# Nanobody replacements against an acyl carrier protein

The target is an acyl carrier protein from Sorangiineae bacterium MSr11954.

Target sequence: MASENDILSVVREIVRGTLKGDMLEDDADIFDAGATSLTVVDLQLQLEERLNRRAPTHRLMASPSIQGWATIYSSAQAGPAT

Starting nanobody, numbered sequentially along the chain: EVQLVESGGGLVQAGGSLGLSCSASGLIVENAIWGWYRQAPGKQREFVARIYLTGSTYYADTVKGRFTISRDNAKNTVYLQMNSLKPEDTAVYYCSSIGADLEEYWGQGTLVTVSS

The predicted pose of the binder on its target:
Amino acid sequence: MASENDILSVVREIVRGTLKGDMLEDDADIFDAGATSLTVVDLQLQLEERLNRRAPTHRLMASPSIQGWATIYSSAQAGPAT
Amino acid sequence: EVQLVESGGGLVQAGGSLGLSCSASGLIVENAIWGWYRQAPGKQREFVARIYLTGSTYYADTVKGRFTISRDNAKNTVYLQMNSLKPEDTAVYYCSSIGADLEEYWGQGTLVTVSS
């Protein structure tokens, strides 16, 4: 089971890399940083592969920050969704 | 209307190479997430490769190191370069996209046959 710090680090890496926002704060709204709904799906696919965890798209859109997503993925079950 | 058209399939000998193209209309290639999938006779469709919005790529373990996905934004086309082909790569290959409407679109597929 990945630790919460490991999950936060992965989410931060992928979100900052995709949005070209090396200085993006963990609590910053990613839509304010230029993300679109398509960006969310793109990041969701990347995170699913890297974390081997799934999260519903509507939850990701409702908490649109590095920290919000790290919290969501920390509570998600590891491995393929069933 | 979004249309995806695969081309480049054919018969190739094991160890050979083949390049597939996916021409897109109705969307801009750089504004979508792209994937290649394949389906062998009697098998489920399986993921082959993906290119993300940033241009980052991801590959199935079975093709990693042999296949390369890329895009040419000027030609509005996505490619799959397949090297070191094996008979088990024989399948119908499909390109797929997810664009701003969040709908998934698929081409009709192109057949690749790898003979031993």

All structures and binding effects described here are computed rather than measured, and would need to be confirmed by experiment.

## 1. Candidate I33F/Y52G/T54I/I98V

With I33F/Y52G/T54I/I98V, the binder is predicted to rank far below the baseline, here the starting design. In the baseline, Ile33 of CDR1 rests against the target's helical Leu38, Val41, Asp42 and Leu45. In CDR2, Tyr52 covers target Asp42, Leu45 and Gln46 and Thr54 meets Thr18, while Ile98 of CDR3 grazes Leu38. The candidate has no reliable pose, perhaps because it enlarges one central side chain and deletes another.

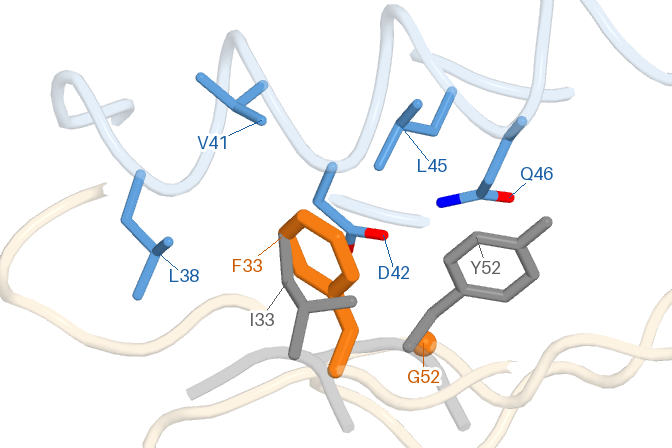
I33F and Y52G beside target Leu38, Val41, Asp42, Leu45 and Gln46, with old side chains gray, new ones orange and target residues blue. Throughout, dashed lines are the polar contacts of just the one model drawn; the text goes by what most predictions agree on, which may be fewer bonds.

## 2. Candidate R50P/Y52F/T54E/G99S

For R50P/Y52F/T54E/G99S, the predicted verdict is a large loss, with no dependable placement on the target. Binder Arg50 and Gly99 only brush target Leu45 and Leu38, respectively, in the baseline. Proline at 50 could distort the strand leading into CDR2, while Phe52 lacks the tyrosine hydroxyl and Glu54 puts a charge where the binder meets target Thr18. These effects cannot be separated.

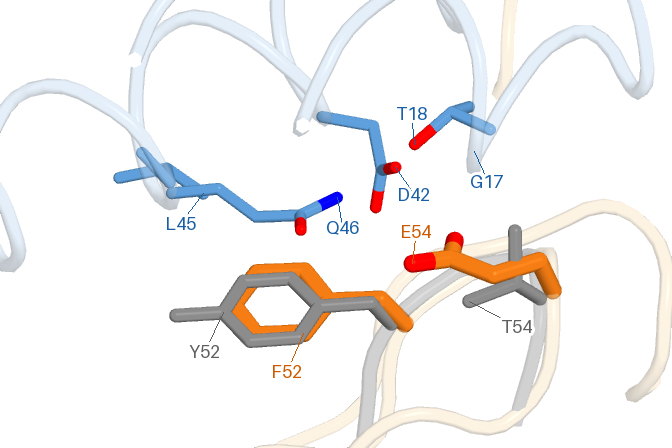
Y52F and T54E, overlaid on the baseline pose, near target Thr18, Asp42, Leu45 and Gln46.

## 3. Candidate I33V/A100E

Applied to the baseline, I33V/A100E yields a binder predicted to be tighter. Of the four target residues that Ile33 touches, the shorter Val33 keeps only Asp42, but binder Ile98 now reaches target Val41. Glu100 in CDR3, like the alanine before it, has only marginal contact with target Leu38. The contacts do not readily explain the gain. Both replacements enter the baseline.

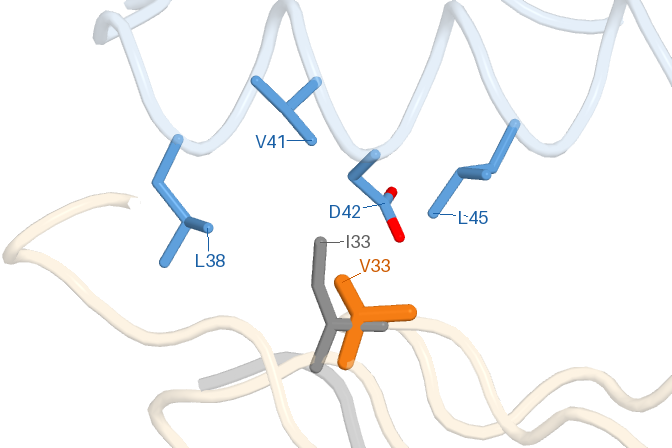
I33V with target Leu38, Val41, Asp42 and Leu45.

## 4. Candidate V33I/T54L/Y58D/G99P

Incorporating V33I/T54L/Y58D/G99P is expected to boost affinity. Restored Ile33 again spans target Leu38, Val41, Asp42 and Leu45, and Leu54 offers a more hydrophobic surface to target Thr18. Pro99 remains at the fringe of target Leu38 and may stiffen CDR3. Asp58 in CDR2 keeps the tyrosine's contact with target Glu49, although it brings two negative charges together.

The binder also loses the baseline's hydrogen bond from Tyr52 to Glu49 and the contact of Ile98 with Val41. Better nonpolar packing may outweigh these costs, and all four replacements are carried forward.

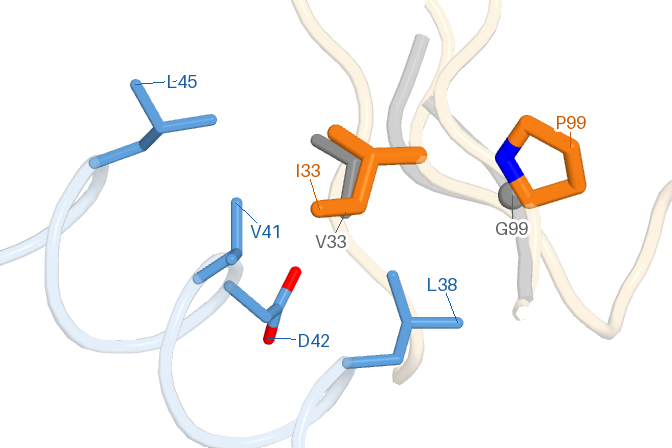
V33I and G99P with target Leu38, Val41, Asp42 and Leu45.

## 5. Candidate D58N/E100F

Next to the baseline, the D58N/E100F candidate is predicted to bind much worse. Asn58 stays against target Glu49 and exchanges the like-charge pairing for a hydrogen bond, which would ordinarily seem favorable. Phe100 makes no more contact with target Leu38 than Glu100 does. The contacts leave the loss unexplained, and either replacement could be responsible.

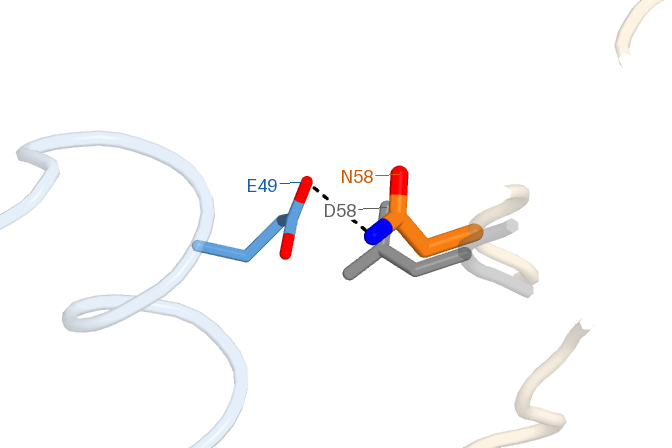
D58N beside target Glu49.

## 6. Candidate I28S/S56N/L102I

The I28S/S56N/L102I candidate is predicted to show stronger binding than the baseline. In CDR2, Ser56 hardly reaches target Gln46, whereas the longer Asn56 forms a hydrogen bond with it. In CDR3, Ile102 retains the leucine's contacts with target Ser37 and Leu38 and adds Val41, which binder Ile98 also regains. Position 28 in CDR1 has no lasting target contact with either side chain. The new hydrogen bond and fuller coverage of Val41 plausibly account for the gain, and this candidate becomes the baseline.

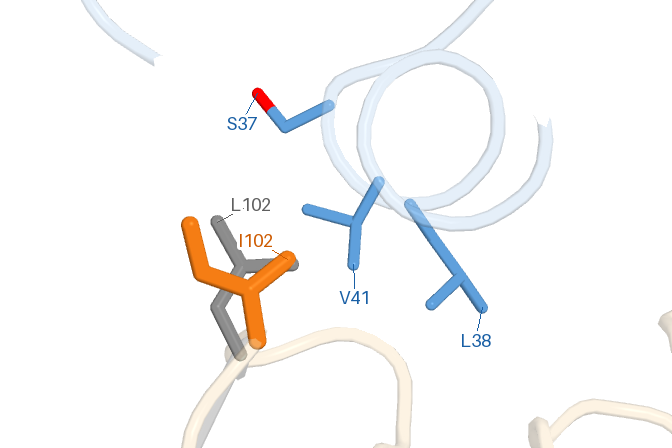
L102I with target Ser37, Leu38 and Val41.

## 7. Candidate L53F/L54Y/N56D

With L53F/L54Y/N56D, the binder is expected to fall far below the baseline, and its position on the target is uncertain. Baseline Leu53 in CDR2 lies against target Leu38 and Asp42 and makes a backbone hydrogen bond to Asp42. Two adjacent aromatic rings may crowd this contact and that of position 54 with target Thr18. Asp56 also lacks the amide donor that asparagine can offer target Gln46.

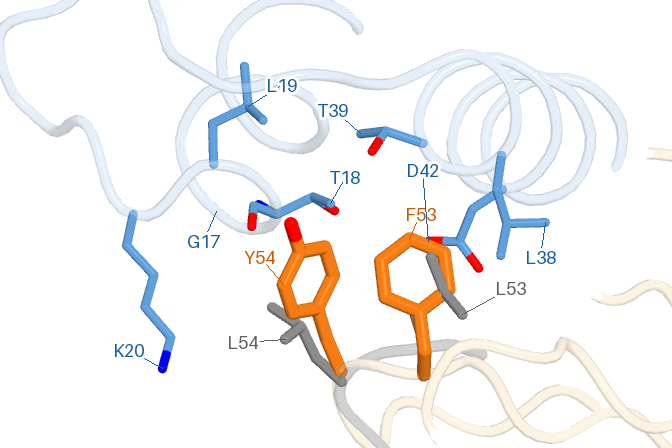
L53F and L54Y, overlaid on the baseline pose, near target Thr18, Lys20, Leu38, Thr39 and Asp42.

## 8. Candidate N31D/W34L

For N31D/W34L, the computed verdict is neutral. Both positions lie in CDR1: residue 31 only skims target Leu38 as either asparagine or aspartate, and neither Trp34 nor Leu34 engages the target consistently. This peripheral placement probably explains the tolerance. The baseline is retained.

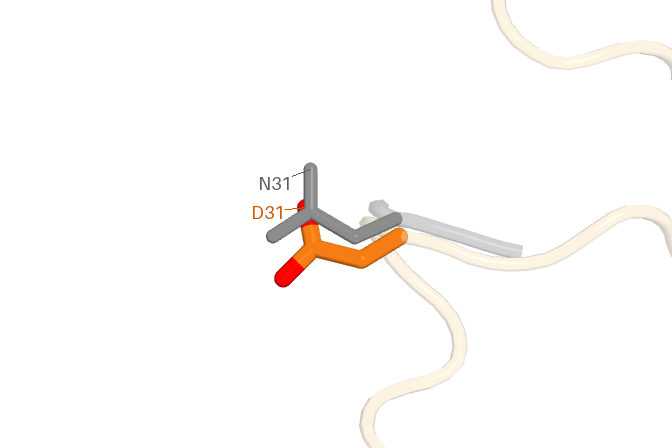
N31D, with no target residue close enough to be drawn.

## 9. Candidate N31G/I33L/L53G/L54F

Applied to the baseline, N31G/I33L/L53G/L54F yields a binder predicted to be far looser, with no well-defined pose. Gly53 removes the side chain that covers target Leu38 and Asp42, and Leu33 shifts the branch point of another central side chain. Phe54 adds bulk at target Thr18, while Gly31 alters a marginal contact. Disturbed packing around Leu38 and Asp42 is a reasonable, though unproven, explanation.

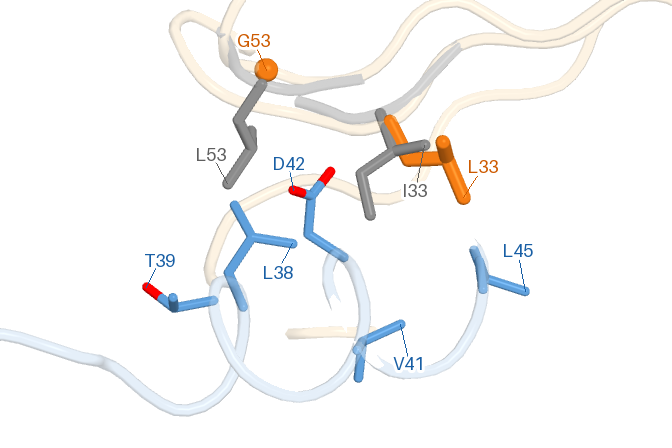
I33L and L53G, overlaid on the baseline pose, near target Leu38, Val41, Asp42 and Leu45.

## 10. Candidate I33M/Y52G/P99K/I102R

Incorporating I33M/Y52G/P99K/I102R is expected to reduce affinity sharply, and no credible complex emerges. The binder loses the Tyr52 ring over target Asp42, Leu45 and Gln46, and trades branched Ile33 for flexible methionine. Lys99 and Arg102 bring positive charges to positions beside target Leu38, where a largely nonpolar surface probably offers little compensation for burying them.

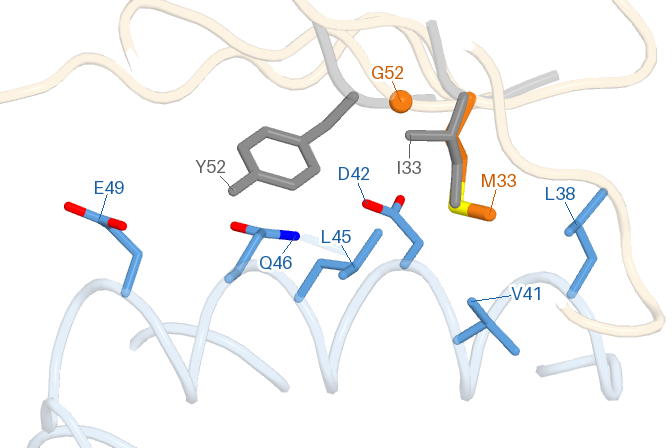
I33M and Y52G with target Leu38, Val41, Asp42, Leu45, Gln46 and Glu49.

## 11. Candidate D58R/P99G/E100A/I102L

Compared with the baseline, the D58R/P99G/E100A/I102L candidate is predicted to bind much worse. Arg58 touches target Glu49 but forms no salt bridge, despite its opposite charge. Gly99 stays marginal, Ala100 gives up the packing that Glu100 now has against target Leu38, and Leu102 keeps target Ser37 and Leu38 but loses Val41. Reduced CDR3 contact may contribute. As in candidate 5, Asp58 and Glu100 are removed together, so their roles remain entangled.

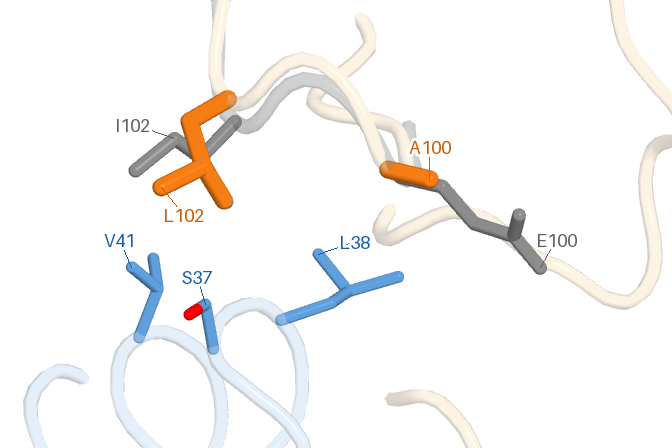
I102L and E100A with target Ser37, Leu38 and Val41.

## 12. Candidate Y52S/D58H/P99Y/I102L

The Y52S/D58H/P99Y/I102L candidate is expected to bind far more weakly than the baseline, and it lacks a reliable pose. Ser52 is probably too small to cover target Asp42, Leu45 and Gln46 as tyrosine does. His58 changes the residue facing target Glu49, Tyr99 removes the proline's backbone constraint, and Leu102 restores a side chain that misses target Val41 in earlier models.

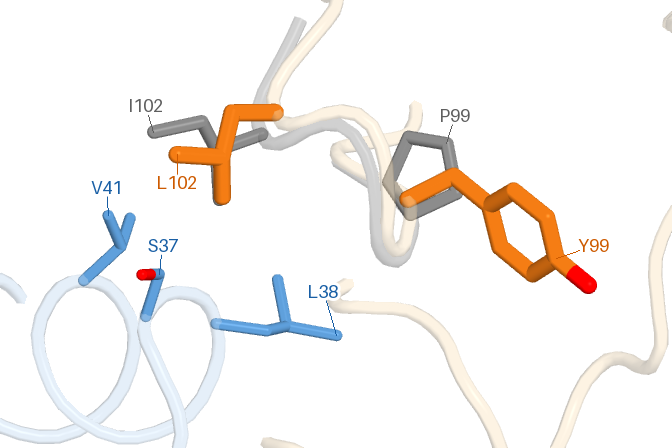
I102L and P99Y with target Ser37, Leu38 and Val41.

## 13. Candidate Y52D/L53K

With Y52D/L53K, the binder is predicted to rank far below the baseline, with no convincing binding arrangement. Both replacements put charged side chains at CDR2 positions that pack against the target's helix. Asp52 could repel target Asp42 while leaving Leu45 uncovered. Lys53 might in principle pair with Asp42, but it sacrifices the leucine's fit against target Leu38. The result suggests that close packing matters here, even beside an acidic residue.

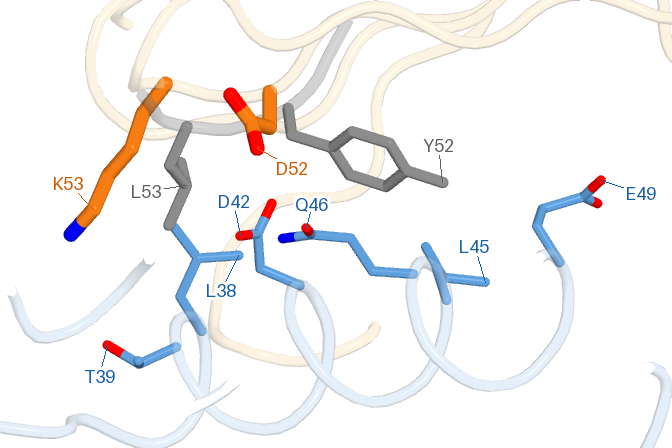
Y52D and L53K, overlaid on the baseline pose, near target Leu38, Asp42, Leu45, Gln46 and Glu49.

## 14. Candidate L54T/N56S

For L54T/N56S, the predicted verdict is a loss. Both CDR2 positions return to their starting residues. Thr54 still meets target Thr18, though with a smaller nonpolar side chain, and Ser56 loses the hydrogen bond to target Gln46. This supports keeping Leu54 and Asn56 as a pair, without showing how much each contributes.

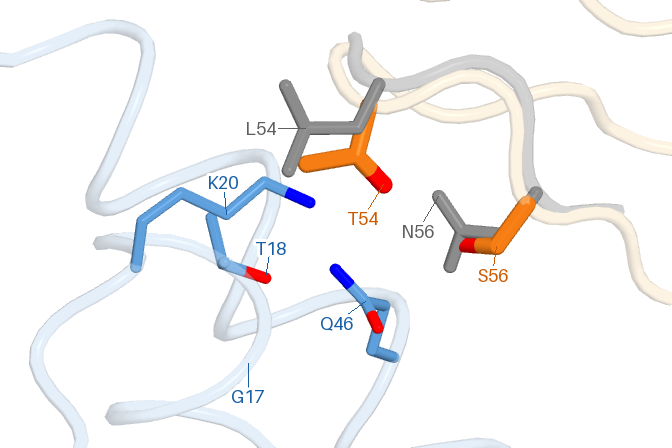
L54T and N56S with target Gly17, Thr18, Lys20 and Gln46.

## 15. Candidate A32S/Y52F/L54G/E103G

Applied to the baseline, A32S/Y52F/L54G/E103G yields a binder predicted to be much looser, and its pose is unresolved. Gly54 removes the side chain against target Thr18, and Phe52 keeps the ring but drops the hydroxyl near the target's polar Asp42 and Gln46. These CDR2 changes are the likelier causes, because baseline Ala32 only grazes target Leu38 and Glu103 in CDR3 has no persistent target contact.

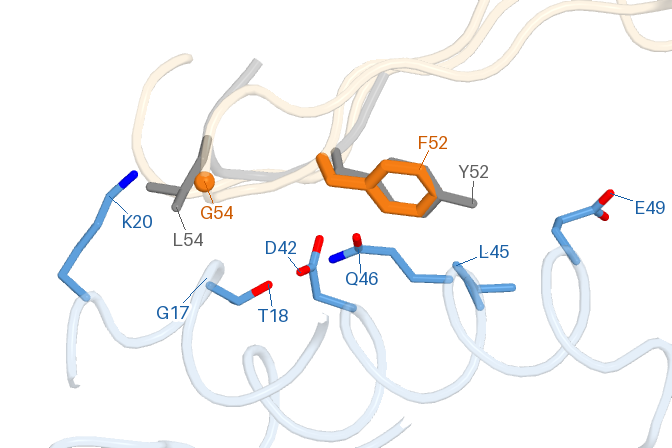
Y52F and L54G with target Thr18, Asp42, Leu45, Gln46 and Glu49.

## 16. Candidate N31D/A32S/E104T

Incorporating N31D/A32S/E104T is expected to leave affinity essentially unchanged. Asp31 keeps a faint contact with target Leu38, Ser32 loses the alanine's equally faint one, and position 104 in CDR3 makes no steady contact before or after. The tolerance of Ser32 here suggests that it is not the main problem in candidate 15. The baseline is retained.

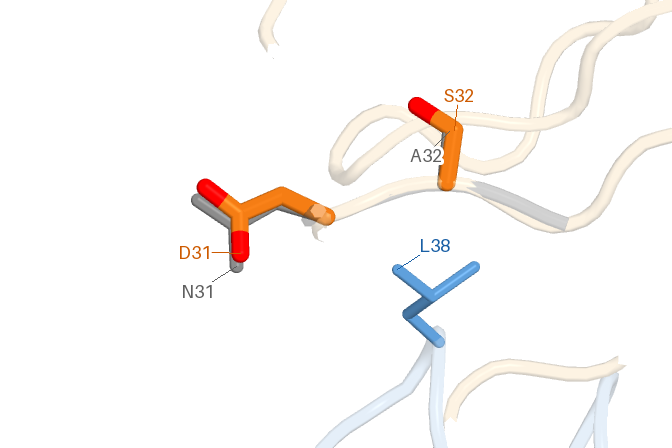
N31D and A32S near target Leu38.

## Final design and what the target favors

The best design overall is candidate 6, which carries I28S/T54L/S56N/Y58D/G99P/A100E/L102I relative to the start. It is predicted to bind far better than the starting nanobody, and its interface is modelled with confidence.

Final sequence: EVQLVESGGGLVQAGGSLGLSCSASGLSVENAIWGWYRQAPGKQREFVARIYLLGNTDYADTVKGRFTISRDNAKNTVYLQMNSLKPEDTAVYYCSSIPEDIEEYWGQGTLVTVSS

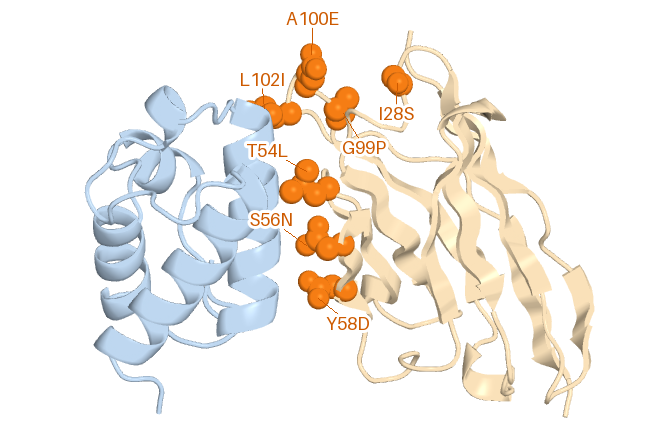
The whole final complex, with the target pale blue, the binder pale orange and the side chains that differ from the start as orange spheres.

The predictions favor branched aliphatic side chains over the target's Leu38, Val41 and Leu45, supplied by binder Ile33, Leu53, Ile98 and Ile102. Tyr52 completes the central packing over target Asp42, Leu45 and Gln46, and the Leu53 backbone forms a hydrogen bond with Asp42. Every candidate that replaces Tyr52 or Leu53 fares much worse, although none changes either residue alone.

Around this core, the models favor leucine at 54 against target Thr18 and an amide at 56 for target Gln46. Binder Arg50 packs against target Leu45 and forms a salt bridge with Glu49, which may help accommodate Asp58 beside that same acid. Asp58, Pro99 and Glu100 are worth keeping together, although their individual contributions are unknown. Binder positions 31, 32, 34 and 104 tolerate some change without a predicted benefit.

The predictions argue against glycine or charged side chains at binder positions 52 to 54, added aromatic bulk at 33, 53 or 54, and positive charges at 99 and 102, though all were tested only in combination. Charge matching alone is a poor guide to this acidic surface, and the favored designs preserve close packing along the helix from target Ser37 to Glu49.